Editing a minibinder against a Sulfitobacter YHS domain-containing protein

The target is a YHS domain-containing protein from Sulfitobacter, or possibly one domain of it.

Target sequence: MRPLNRRSFVILTTAIFAAGLTRPLAAGTSRVSTDRAGRAIQGYDTRAYWTVNAAQDGSDDHTVTWNGALWRFANQNDADQFASAPESFAPQFGGFCARAMSLGKVVDGDPEVWRIFEGRLYLFARPAGGKMFDKGEAEIIVKAEQFWQTLY

Starting binder sequence: LEEFEEFIRQNGGLSPEEFEDLIYDEILRWMVANGVPSAEFNRIVDEVNERYRRYLERLRRQQ

Computed backbone of the complex, before any changes:
């Protein structure tokens, strides 16, 4: 951690916060990071991270509804594999950024920023979150799980 | 402003990517401490990064 000049940081962010007042949008019902169409992780295929080691968009032709969200896949085999064991292949923490979760914030993960660690998929809002995860996976996961349990 | 430049001086001439790596956790911690909605995260990061880019431009003009 870097205990730096927070006053400079606060000055920069205060202007942003003052201009964009908190909205009354409740975030409390979604267990999965979804876009406006209700698609989990922006419609990306969660199986592709294992099968082709890459982020890959899904298709409306191959879907599974699970945990209140629409999961899309590039092919039917990926969809069938997901349906057989959704918790094994869905991203941890609903596809929300694991690093932000470990610090007490629910921020949508970017399907292009991902890691597989000990057989589980994690997403991050920005590359920096993934880099932080690489430095302390177990600690981040424990903290993220602790916060995740307070939400649901 | 002077506190922001002091922050940057303490960390050396960082690339924009290295700068974001440095501030990422601090933005999240600040948002928690001040009750800032999670939806603002990417916008705040983008604004802080833009201010850094402007600072780098000022340095180049002085050089």
């Amino acid at each position: 951690m870097r205990p730096l000049n927070r006053r400079s940081f606060v000055i920069l962010t205060t202007a942003i916060f003052a201009a964009g007042l908190t909205r009354p949008l409740a975030a409390g019902t979604s267990r999965v990071s979804t876009d406006r169409a209700g698609r989990a992780i922006q419609g990306y295929d969660t199986r592709a991270y294992w099968t082709v080691n890459a982020a890959q968009d899904g298709s409306d032709d191959h879907t599974v509804t699970w945990n209140g969200a629409l999961w899309r896949f590039a092919n039917q085999n990926d969809a069938d594999q997901f349906a057989s064991a959704p918790e094994s292949f869905a991203p941890q923490f609903g596809g929300f950024c694991a690093r932000a979760m470990s610090l007490g914030k629910v921020v949508d993960g970017d399907p292009e920023v991902w890691r597989i660690f000990e057989g589980r998929l994690y997403l991050f809002a920005r590359p920096a979150g993934g880099k932080m995860f690489d430095k302390g996976e177990a600690e981040i996961i424990v903290k993220a799980e602790q916060f995740w349990q307070t939400l649901y | 402003l002077e506190e922001f430049e002091e922050f940057i001086r303490q960390n050396g001439g960082l690339s924009p990517e290295e700068f974001e790596d440095l501030i990422y956790d601090e933005i999240l911690r600040w948002m928690v401490a001040n009750g800032v909605p999670s939806a603002e995260f990417n916008r705040i990061v983008d604004e802080v990064n833009e201010r850094y880019r402007r600072y780098l431009e000022r340095l180049r003009r002085q050089q």

All structures and outcomes here are model predictions, not experimental results.

Step 1. Versus the starting design, M31F is predicted to bind worse. Binder M31, on helix 2, rests against target K105, and the variant cannot be placed reliably. A rigid ring may fit beside that lysine less readily than flexible methionine does. M31 stays.

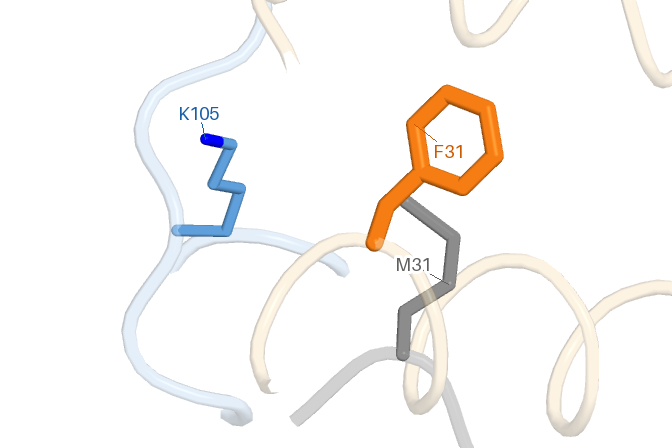
M31F beside target K105, with the old side chain gray, the new one orange and the target blue. Throughout, dashed lines are the polar contacts of just the one model drawn; the text goes by what most predictions agree on, which may be fewer bonds.

Step 2. With Q10F, E20L, D21Y and E26R, predicted affinity falls far below that of the current lead, still the starting design. Binder Q10 only grazes target N5, but the helix 2 acids E20, D21 and E26 form salt bridges with target R126, K131 and R6, respectively. No dependable pose emerges, and the edits are dropped. Removing three acids that face basic residues is a plausible cause, though no edit is isolated.

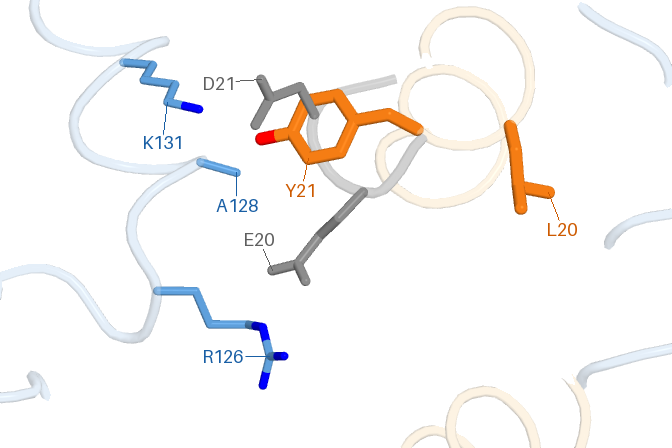
D21Y and E20L laid onto the earlier pose, near target R126, A128 and K131.

Step 3. The A39F variant is expected to engage the target about as strongly as the current lead. On helix 3, the alanine brushes target R23, while the phenylalanine brushes target P24 and L25. The added bulk apparently finds nowhere to settle, and A39 stays.

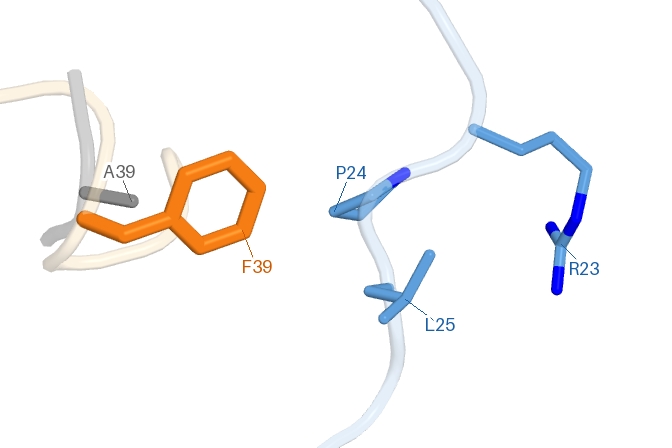
A39F near target R23, P24 and L25.

Step 4. Modelling places I23S with I44M far below the current lead. Binder I23, on helix 2, lies against target F9, and I44, on helix 3, against target I16. The variant has no trustworthy pose and is discarded. Polar serine or the differently shaped methionine could disturb hydrophobic packing, at the interface or within the binder.

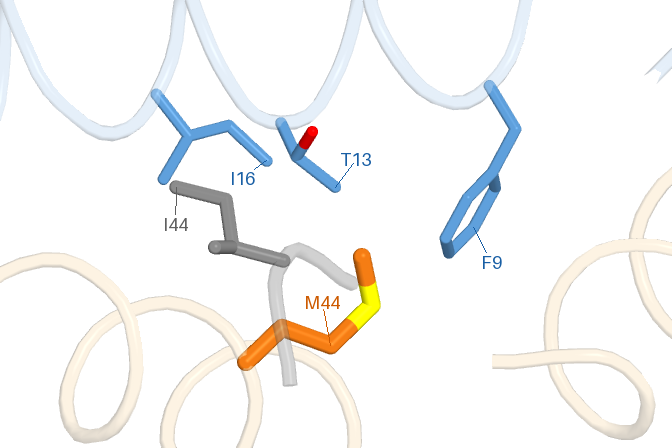
I44M near target F9, T13 and I16.

Step 5. Versus the current lead, Y24T with G35D is predicted to bind better. The helix 2 tyrosine spreads across target R99, R126, A128 and G129, whereas threonine meets only A128. Binder loop position 35 skims target K105 before and after. Elsewhere, binder F7 replaces E3 against target S8, and binder E20 and I23 stop packing against target R126 and F9. A smaller residue at 24 may let the helix seat more comfortably, or the new acid may suit the basic surroundings. Both edits carry forward.

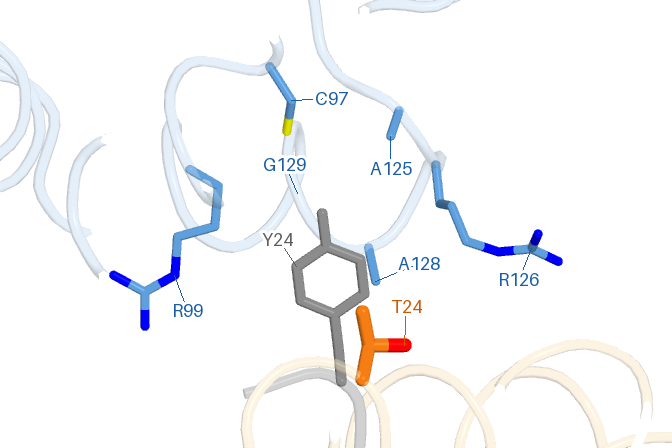
Y24T among target R99, R126, A128 and G129.

Step 6. With D21Q and V45Q, predicted affinity decreases relative to the current lead. Binder Q21 trades the salt bridge to target K131 for packing against A128 and K131 and a hydrogen bond to K135. On helix 3, binder Q45 leans on target R126 as the valine does, and the pose shifts. The new contacts may not repay the lost charge pair, although either edit could be responsible. Neither is kept.

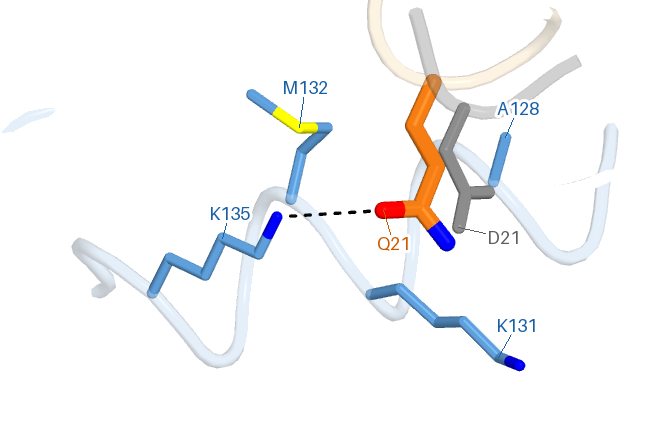
D21Q near target A128, K131, M132 and K135.

Step 7. The I27L variant is modelled as engaging the target less strongly than the current lead. The helix 2 isoleucine sits against target F9, while leucine makes only glancing contact with target F9 and T13. Binder V48 also loses target L12. These side chains are isomers, so the position of the branch probably matters. I27 stays.

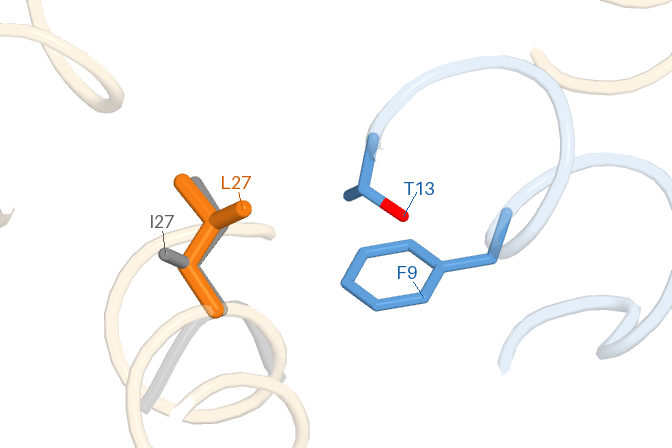
I27L near target F9 and T13.

Step 8. The prediction for I27Q with P37R puts it far below the current lead. Binder I27 meets target F9, and the loop residue P37 nestles against target F17 and L25. The variant finds no convincing placement and is set aside. Both edits bring polar groups to hydrophobic contacts, and losing proline may also loosen the loop.

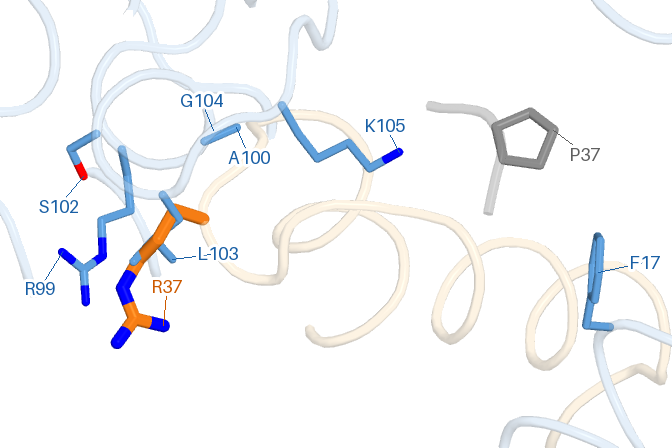
P37R laid onto the earlier pose, near target F17, L103 and K105.

Step 9. Versus the current lead, L14I, D21E, V32I and S38H together are predicted to bind far worse. In the lead, loop residue L14 grazes target R2, D21 pairs with target K131, V32 rests on target K105, and S38 on helix 3 hydrogen-bonds to the backbone of target V106. Histidine may be too large for serine's place, but with four edits and no reliable pose, that is conjecture. None is kept.

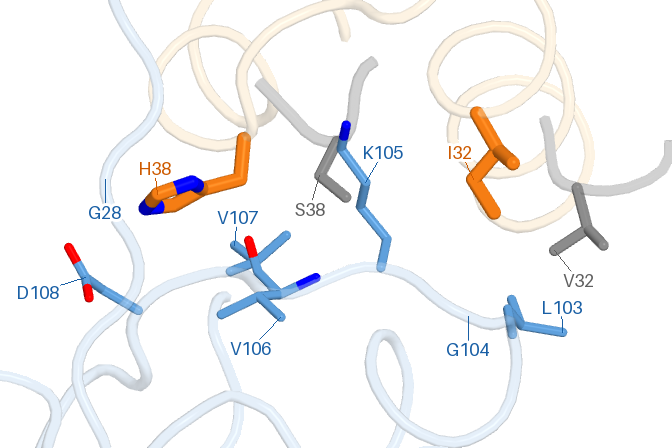
S38H and V32I near target K105, V106 and V107.

Step 10. With E20V, N42W, R43V and R51L, computed affinity drops far below that of the current lead. Binder E20 and N42 hold target R126 by a salt bridge and a hydrogen bond. Binder R43 hydrogen-bonds to the target backbone at I16 and F17, while R51 is peripheral. The variant's placement is uncertain, and it is dropped. Losing these polar interactions probably outweighs any relief of repulsion between binder R43 and target R23.

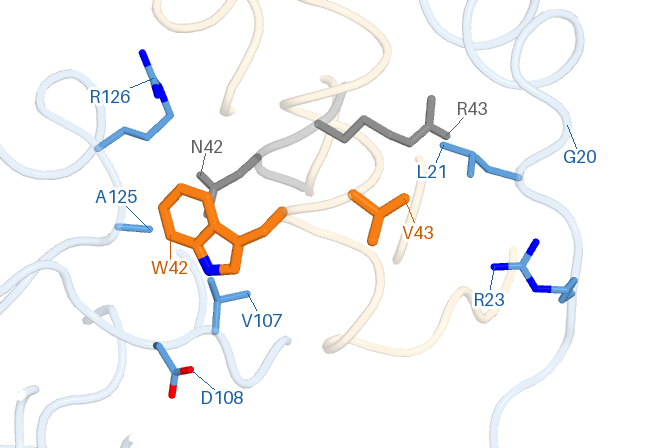
N42W and R43V near target R23, V107 and R126.

Step 11. The E20D variant is expected to engage the target less strongly than the current lead. The salt bridge to target R126 survives, but binder N42 loses its hydrogen bond to that arginine, and binder W30 leaves target F9. Aspartate is one carbon shorter and may hold R126 where other partners reach it less easily. E20 stays.

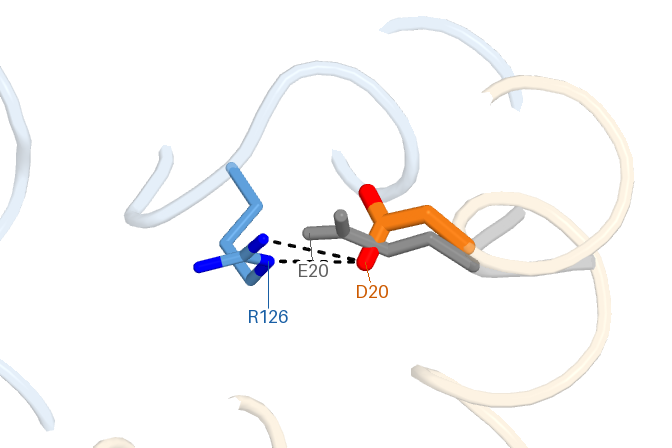
E20D beside target R126, with the old binder laid onto the new pose.

Step 12. Modelling places L14K above the current lead. The loop leucine only brushes target R2, and the lysine has no lasting target contact. The pose shifts, with binder E3 and F7 releasing target I11, L4 and S8. The contacts do not explain the gain, particularly as the same ones disappear in step 6. L14K carries forward.

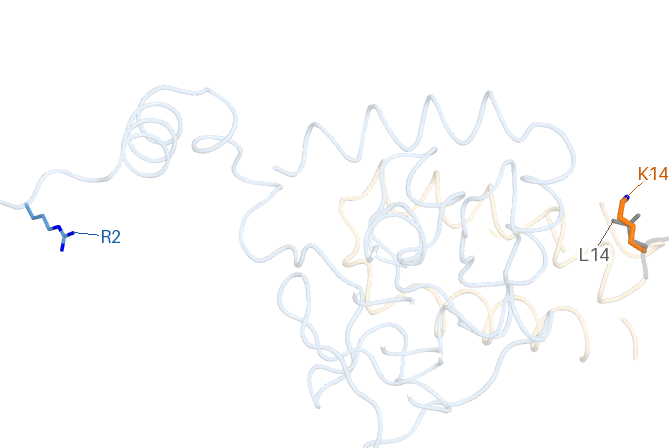
L14K with target R2.

Step 13. Versus the current lead, L28E, M31S, D35N and F41I together are predicted to bind far worse. Binder L28, on helix 2, covers target A100 and L103, and F41, on helix 3, covers target V107, A125 and R126. Binder M31 and, more faintly, D35 touch target K105. No credible pose results, and the edits are discarded. Charging one hydrophobic contact while shrinking two others plausibly undermines the interface.

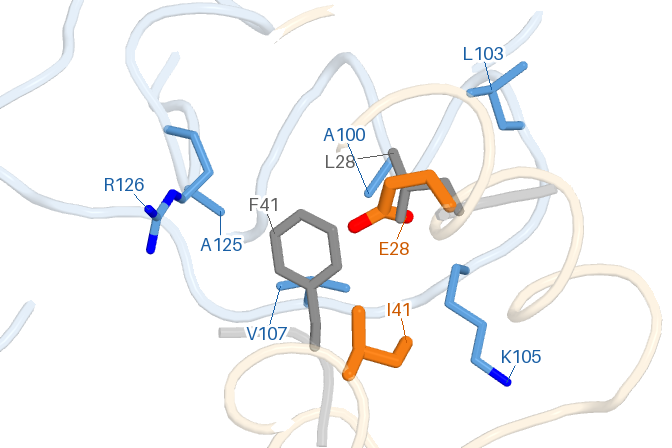
L28E and F41I laid onto the earlier pose, near target A100, L103, V107 and R126.

Step 14. With E3P, I23L, N49S and R58E, predicted affinity increases relative to the current lead. Of these positions, spread over all three helices, only N49 reaches the target, lightly at R126, and none of the replacements makes a persistent contact. Binder L28 gains packing against target K105. The benefit may be indirect, through helix packing or a more negative overall charge, and no single edit can be credited. All four carry forward.

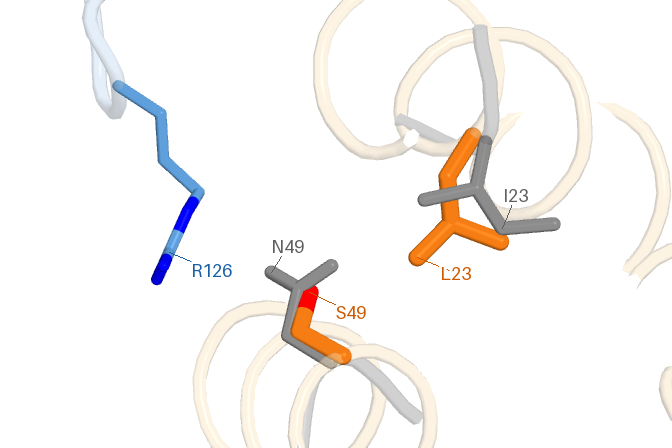
N49S and I23L with target R126.

Step 15. The V45W variant is modelled as engaging the target far less strongly than the current lead. Both side chains lie against target R126. Binder D21 and S38 gain some packing, but L28 and M31 lose target K105, and F41 loses target A125. The large ring seems to displace neighbouring hydrophobic contacts. V45 stays.

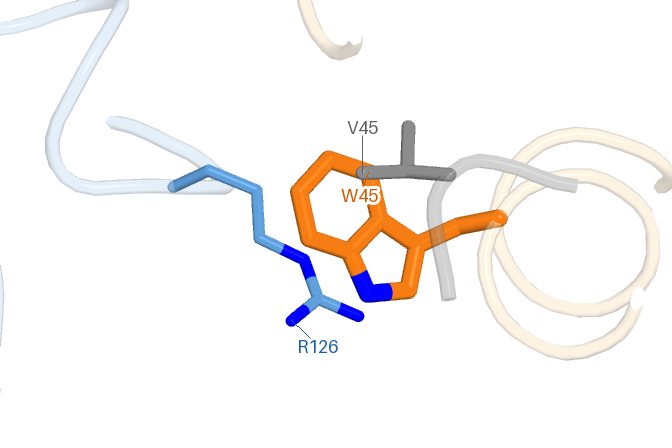
V45W beside target R126.

Step 16. The prediction puts E47A about level with the current lead. Neither side chain at this helix 3 position keeps contact with the target, which fits the neutral result. E47 stays.

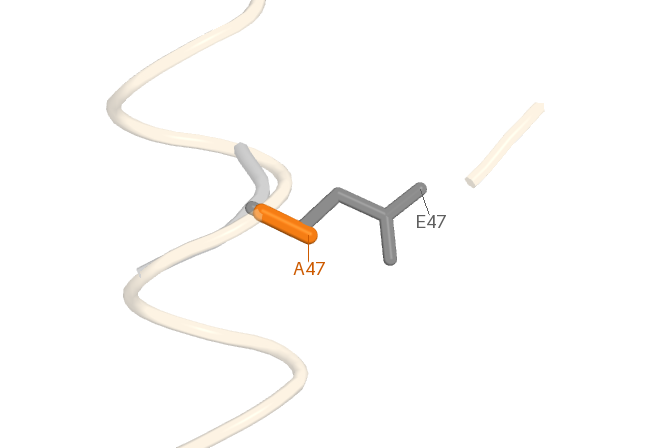
E47A, with no target residue close enough to draw.

The best design is the lead from step 14, carrying E3P, L14K, I23L, Y24T, G35D, N49S and R58E. It is predicted to bind far better than the start, with a confidently modelled interface.

Final binder sequence: LEPFEEFIRQNGGKSPEEFEDLLTDEILRWMVANDVPSAEFNRIVDEVSERYRRYLEELRRQQ

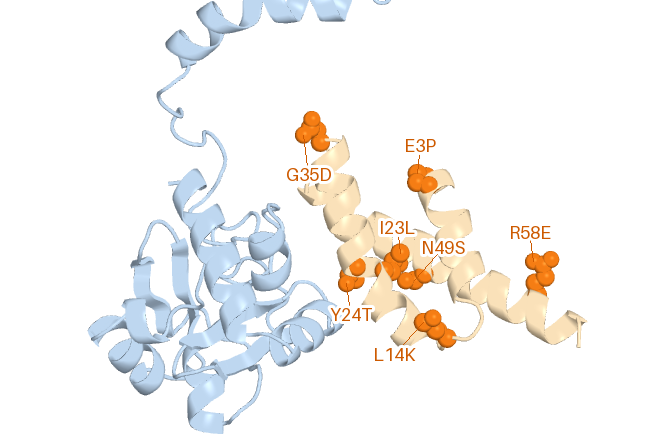
The final complex, with the target pale blue, the binder pale orange and side chains that differ from the start as orange spheres.

The predictions favor a binder that meets this target's basic residues with acids: E17 and D21 for target K131, D25 for target R99, and E20 and D46 for target R126. At position 20, glutamate is preferred to aspartate. Hydrophobic side chains supply the packing, with binder L28, M31 and V32 around target A100, L103 and K105, and binder F41 and a compact V45 around target V107, A125 and R126. Small polar residues complete the interface: binder S38 bonds to the backbone of target V106, N42 bonds to target R126, and T24, tested only alongside D35, rests on target A128.

The predictions disfavor aromatic bulk at binder positions 31 and 45, and leucine at 27, although that position is absent from the final interface. They also disfavor combined edits that remove salt bridges or make hydrophobic contacts polar. Positions outside the interface remain worth exploring, since predicted gains can come from side chains with no lasting target contact.